# Fitting a minibinder to a bacterial alkaline-shock protein

This site on a bacterial alkaline-shock protein posed a problem of mixed chemistry. Its helices and loops set greasy side chains among charged and polar ones, and a binder had to cover the former without stranding the latter away from water. All structures and outcomes here were computed by a structure prediction model, and none was tested experimentally.

Target sequence: MVAHSRPPGKTTVAPEVLVTIARLTTLGIPGVNRLATYPGEVNRLFDRGASEGVKINVEDDKVYIDIYVILNRDVNVREVARNIQAQVARAITEMVGMEVGRVNVHIEDIQY

Starting binder, 73 residues: DIMAAIFAALLLELSEEEATRLFLFRFEKGPEEILSLFRRFREKAESGEEDPEELYAEFMRELDELAEKARRQ

Every change was made in the binder, and each variant was compared with the reference, the best design up to that point.

## The second helix and the amino-terminal region

The first variant put histidine in place of Arg21, in the second helix of a starting binder that the model could not dock reliably. Predicted affinity improved greatly, and this became the reference. His21 lay against the target's Val13, Ala14 and Val17 and hydrogen-bonded to the backbone of Thr12 and Ala14. A compact, polar ring probably suited this patch better than a long cation.

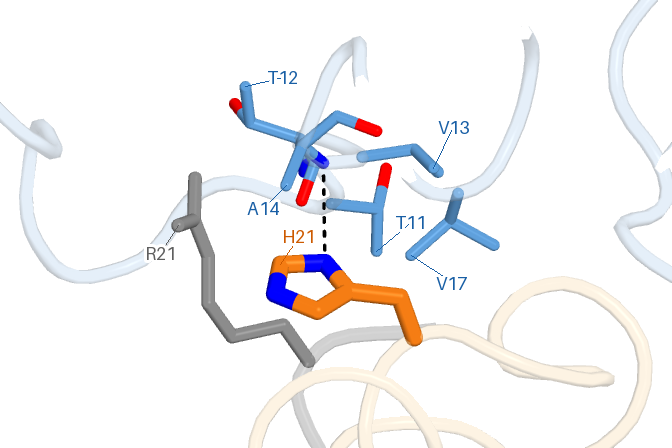
Histidine in place of Arg21 near target Thr12, Val13, Ala14 and Val17, with the old side chain gray, the new one orange and the target blue. Here and below, any dashes link polar atoms that lie close in one sampled model; the text goes by what most predictions agree on, which may be fewer bonds.

Next came lysine in place of Asp1, which formed a salt bridge with target Arg90, and tyrosine in place of Leu10, which touched target Ile21 and Leu24. The prediction was for much weaker binding, with no dependable docking. Charge repulsion, crowding or both could have been responsible.

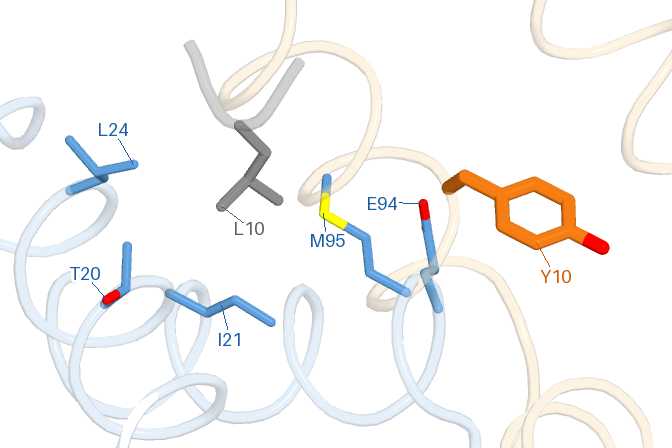
Tyrosine in place of Leu10, overlaid on the earlier pose near target Thr20, Ile21 and Leu24.

Lysine in place of His21 removed the ring from the target's Val13, Ala14 and Val17. The modelled complex was far less stable and had no settled arrangement. Lysine resembled the original arginine, suggesting that a flexible cation fitted poorly here.

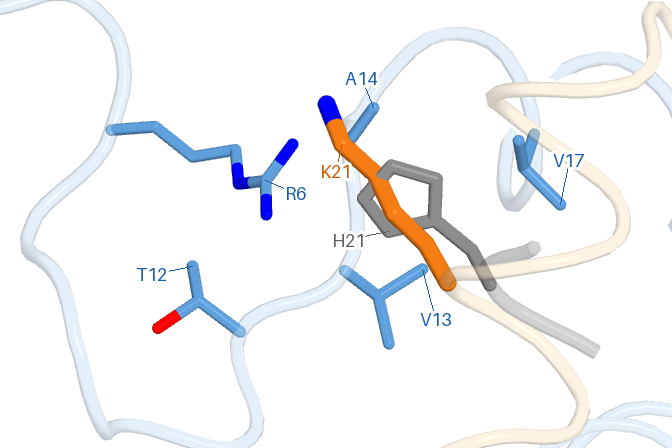
Lysine in place of His21, overlaid on the earlier pose near target Val13, Ala14 and Val17.

## Along the first helix

Threonine in place of Met3 altered a side chain that spanned target Arg90, Ala91, Glu94 and Met95. Predicted binding was severely impaired, and the binder's placement became uncertain. Short, branched threonine presumably lacked methionine's reach.

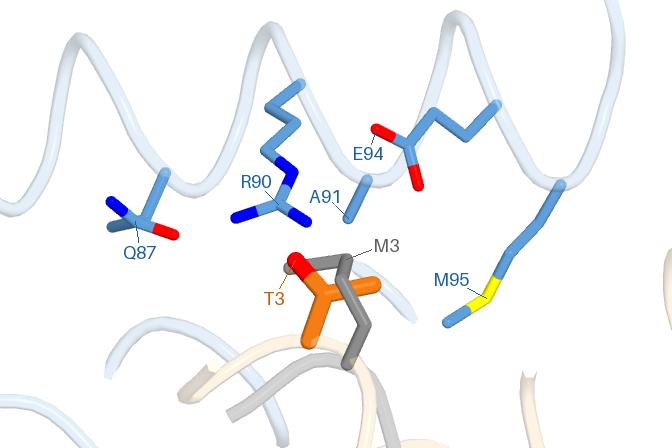
Threonine in place of Met3, near target Arg90, Ala91, Glu94 and Met95.

One variant combined threonine in place of Ile6, which touched target Thr25 and Met95, with glutamate in place of Ala9, which touched target Leu24. Predicted affinity rose sharply, and both changes entered the reference. Thr6 hydrogen-bonded to Thr25 while staying against Met95, Glu9 still met Leu24, and the binder's Met3 gained target Gln87. Pairing the threonine hydroxyls may have helped, but neither change was tested alone.

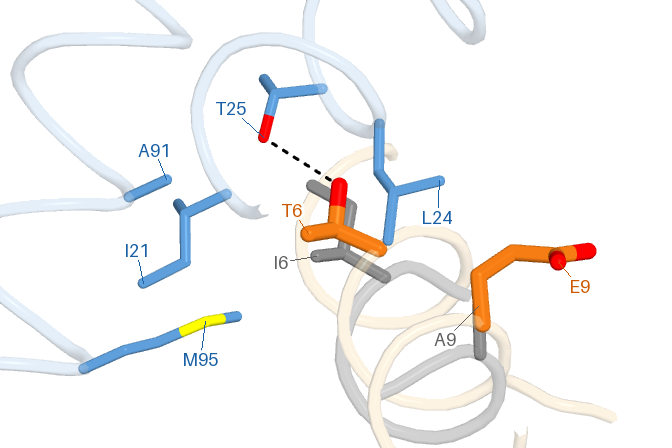
Threonine in place of Ile6 and glutamate in place of Ala9, near target Leu24, Thr25 and Met95.

Valine in place of Met3 shortened the residue that now stretched from target Gln87 to Met95. The model called for much weaker binding. Val3 reached only Arg90 and Ala91, and despite new contacts elsewhere, the backbone hydrogen bond between binder Phe23 and target Met95 disappeared. Being nonpolar was apparently not enough.

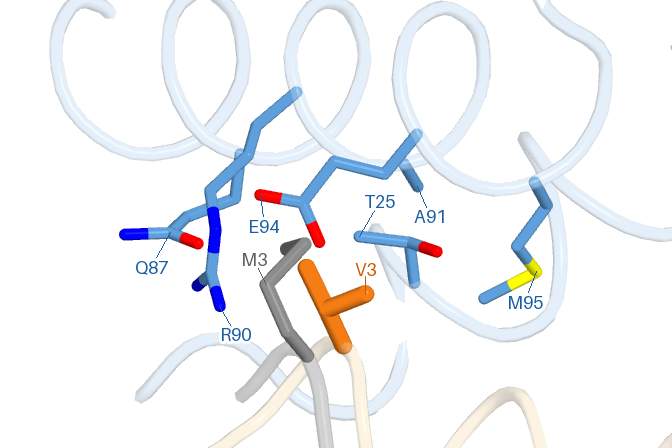
Valine in place of Met3, near target Gln87, Arg90, Ala91 and Met95.

## The loops flanking the second helix

Proline in place of Leu14, which touched target Thr20, came with alanine in place of Phe25, which covered target Glu94, Val96 and Gly97. The predicted complex was far less stable, with no reliable pose. Proline may have distorted its loop, or the missing ring may have left a gap.

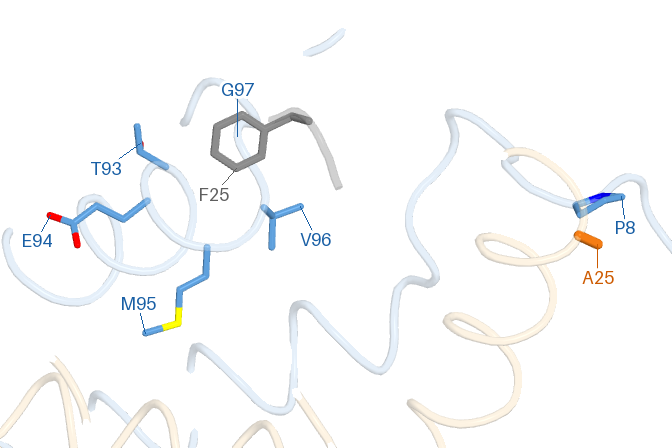
Alanine in place of Phe25, overlaid on the earlier pose near target Glu94, Val96 and Gly97.

Aspartate in place of Glu16 shortened a second-helix residue with no lasting target contact. Predicted binding improved, and the change joined the reference. Asp16 also stayed clear of the target, although binder Glu13 now touched target Thr20. The contacts offered no direct explanation.

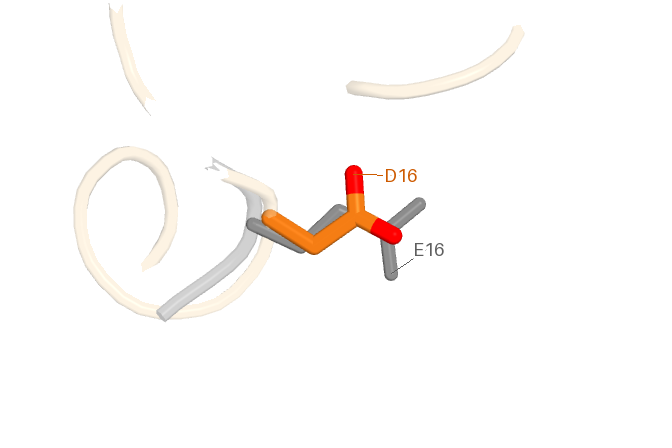
Aspartate in place of Glu16, with no target residue close enough to draw.

Tyrosine in place of Phe25 added a hydroxyl to the ring over target Glu94, Val96 and Gly97. Predicted affinity was essentially unaltered, so the reference kept phenylalanine. Tyr25 preserved those contacts and hydrogen-bonded to the Glu94 backbone, perhaps merely replacing a bond to water.

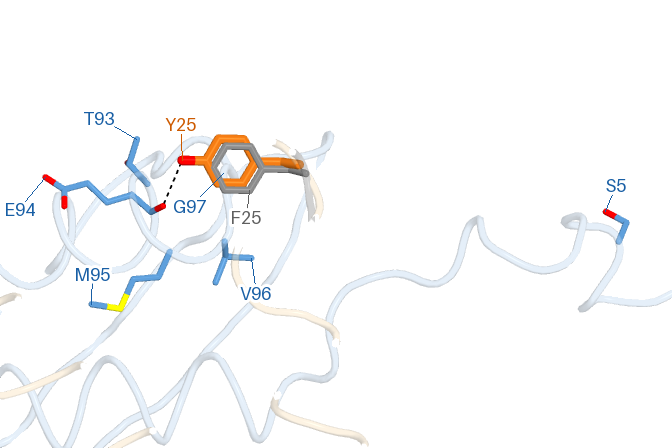
Tyrosine in place of Phe25, near target Glu94, Val96 and Gly97.

## The contacts around target Met95 and Ile21

Valine in place of Met3 was tried again, now alongside Asp16, with methionine still spanning target Gln87 to Met95. The prediction was for reduced binding. Val3 again reached only Arg90 and Ala91, and a new hydrogen bond from binder Tyr56 to target Glu94 apparently did not compensate.

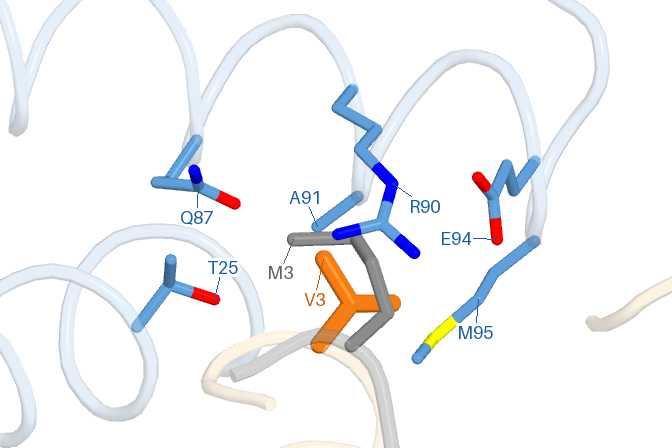
Valine in place of Met3, near target Arg90, Ala91, Glu94 and Met95.

Alanine in place of Leu22, which grazed target Val17, Ile21, Met95 and Val96, was paired with tyrosine in place of Phe25, the ring over target Val96 and its neighbors. The modelled complex was much less stable. Ala22 touched only Val17, Tyr25 moved to target Gly9, Val13, Gly97 and Met98, and binder Phe23 lost its backbone bond. Since tyrosine alone had been neutral, suspicion fell on alanine or the combination.

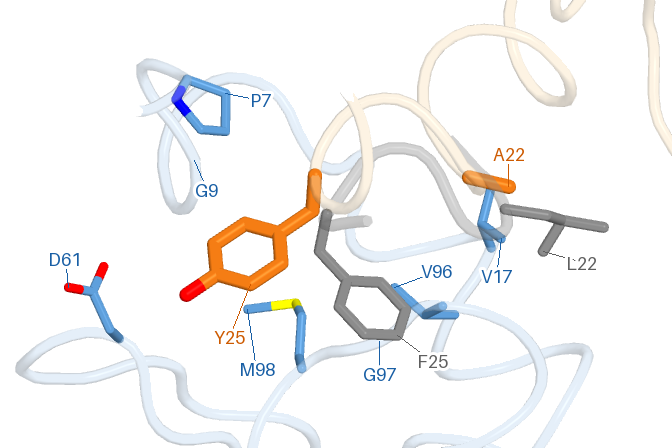
Alanine in place of Leu22 and tyrosine in place of Phe25, near target Val17, Gly97 and Met98, with the old binder overlaid on the new pose.

Histidine in place of Leu10, which rested on target Thr20, Ile21 and Leu24, accompanied valine in place of the lightly engaged Leu22. Predicted binding was badly impaired, and docking became unreliable. Either a polar ring on a greasy patch or a shorter residue at 22 could have been the cause.

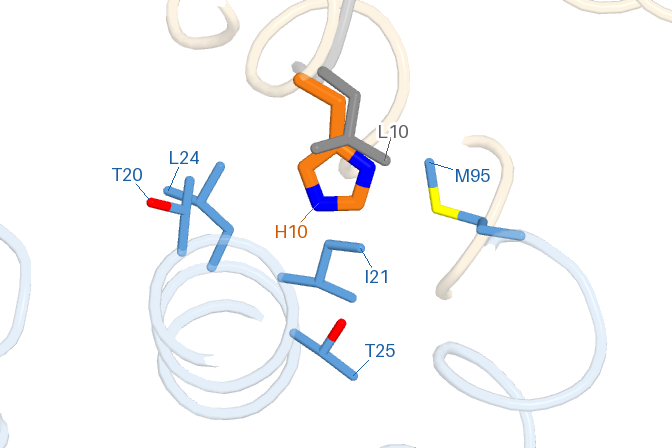
Histidine in place of Leu10, near target Thr20, Ile21 and Leu24.

Tyrosine in place of Phe23 modified the loop residue that held target Met95 through both packing and a backbone hydrogen bond. Predicted affinity fell. Tyr23 kept both and added target Glu94, but binder Leu10 and Glu13 lost target Thr20. Accommodating the hydroxyl may have nudged the first helix.

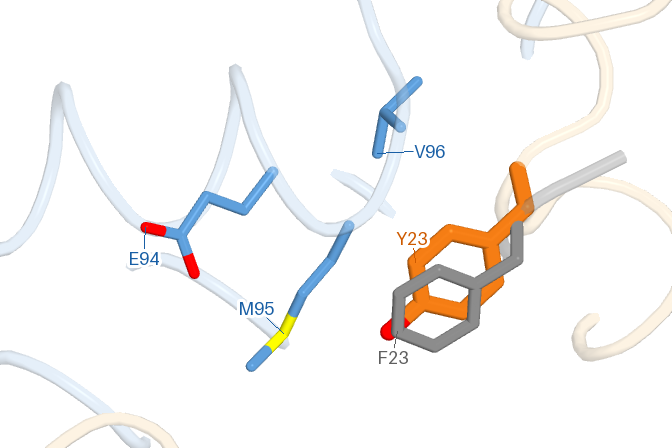
Tyrosine in place of Phe23, near target Glu94 and Met95.

Phenylalanine in place of Leu10 enlarged the side chain on target Thr20, Ile21 and Leu24. The model predicted much weaker binding and found no dependable pose. Here a ring at 10 was tested alone, and since this one was nonpolar, shape seemed the likelier problem.

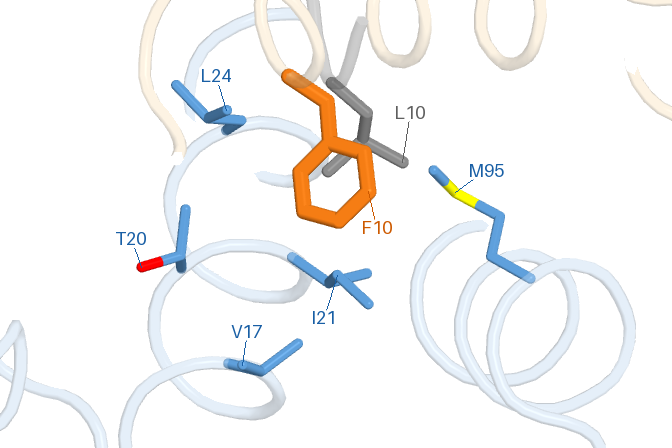
Phenylalanine in place of Leu10, near target Thr20, Ile21 and Leu24.

## The second helix and the loop beyond it

Phenylalanine in place of His21, which lay on target Val13, Ala14 and Val17, came with arginine in place of Phe23, the partner of target Met95. The predicted complex was far less stable and could not be placed with confidence. Extra bulk at 21 and charge beside Met95 were both plausible causes.

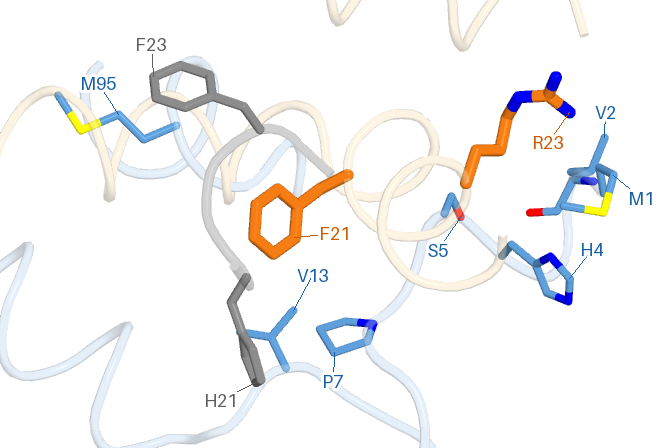
Phenylalanine in place of His21 and arginine in place of Phe23, overlaid on the earlier pose near target Val13 and Met95.

Phenylalanine in place of Leu22 enlarged the residue that skimmed target Val17, Ile21, Met95 and Val96. Predicted binding was greatly impaired. Phe22 pressed against all of them, but the binder shifted, its Phe23 losing the backbone bond and its His21 losing target Val13. The ring probably acted as a wedge.

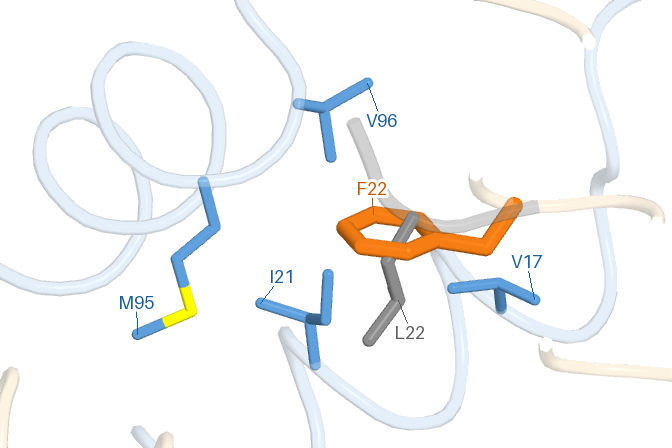
Phenylalanine in place of Leu22, near target Val17, Ile21, Met95 and Val96, with the old binder overlaid on the new pose.

Asparagine in place of His21 put an amide where the ring met target Val13, Ala14 and Val17. Predicted affinity dropped steeply. Asn21 hydrogen-bonded to the Ala14 backbone but missed Val17, and binder Leu10, Glu13 and Leu14 all lost target Thr20. Hydrogen bonding apparently could not substitute for histidine's shape.

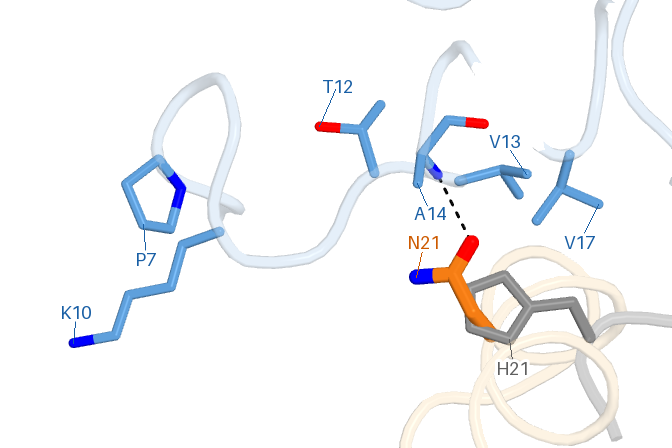
Asparagine in place of His21, near target Val13, Ala14 and Val17.

Valine in place of Glu18, which touched target Val17 and sat near the like charge of target Glu16, was combined with glutamate in place of Phe25, the ring on target Glu94, Val96 and Gly97. The prediction was for much weaker binding. Val18 touched target Glu16, while Glu25 kept Gly97, gained Met98 and left Glu94 and Val96. Any relief of repulsion may have been outweighed by trading a ring for an acid.

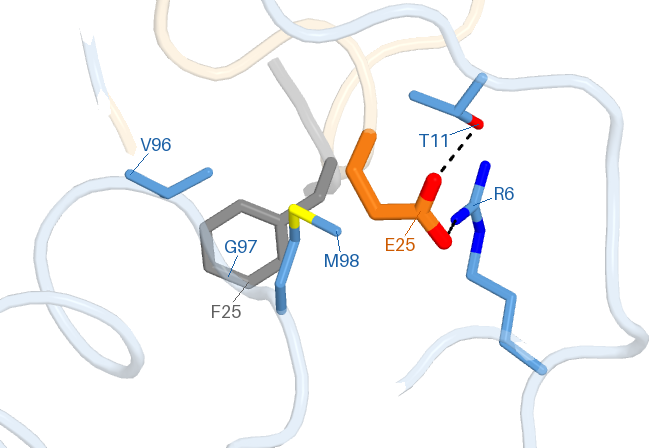
Valine in place of Glu18 came with the change shown, glutamate in place of Phe25, near target Val96, Gly97 and Met98, with the old binder overlaid on the new pose.

Tryptophan in place of Glu28 enlarged a loop residue that only brushed target Met1 and His4. The modelled complex was less stable. Trp28 settled against His4 and binder Tyr56 hydrogen-bonded to target Glu94, but binder Leu10 lost target Thr20. The peripheral gains may have cost some central fit.

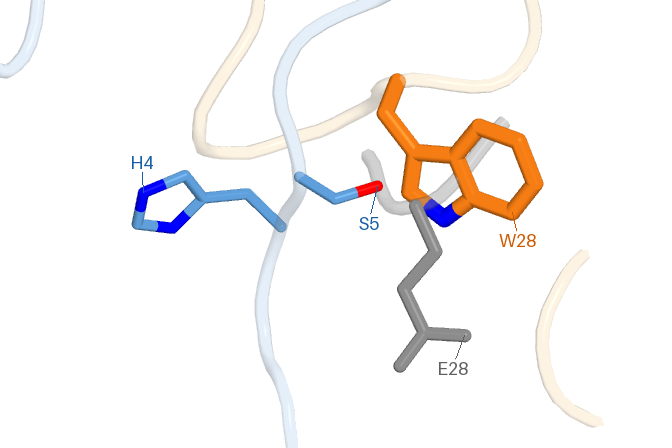
Tryptophan in place of Glu28, near target His4 and Ser5, with the old binder overlaid on the new pose.

## What the target asks of a binder

The best design carried Thr6, Glu9, Asp16 and His21. It had a confidently modelled interface and was predicted to bind far better than the start.

Final binder: DIMAATFAELLLELSDEEATHLFLFRFEKGPEEILSLFRRFREKAESGEEDPEELYAEFMRELDELAEKARRQ

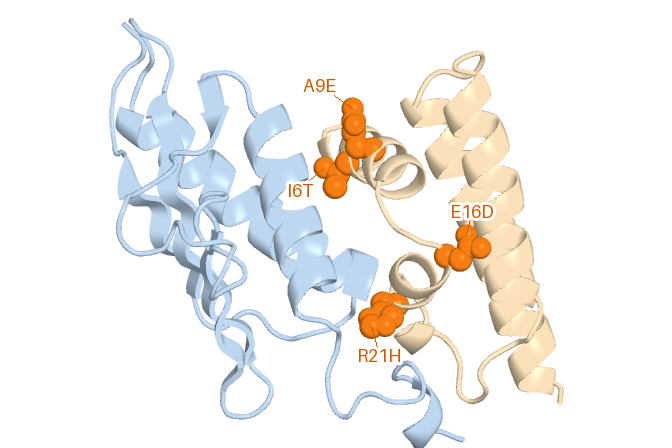
The final complex, with the target pale blue, the binder pale orange and the side chains that differ from the start as orange spheres.

The predictions favored histidine at binder position 21 against target Val13, Ala14 and Val17, long methionine at 3 across target Gln87 to Met95, and leucine at 10 on target Thr20, Ile21 and Leu24. Thr6, bonded to target Thr25, and Glu9 were favored as a pair, and Asp16 for reasons that stayed unclear. Asp1 supplied a salt bridge to target Arg90, though its value was never isolated.

Around target Met95 and Val96, the predictions favored a loosely fitting leucine at binder position 22, phenylalanine at 23 with its backbone bond intact, and phenylalanine or tyrosine at 25. They argued against short, branched residues at 3, rings at 10 or 22, long cations or asparagine at 21, and tryptophan at 28. New contacts were not worth having when they disturbed the binder's seating on target Thr20 and Met95.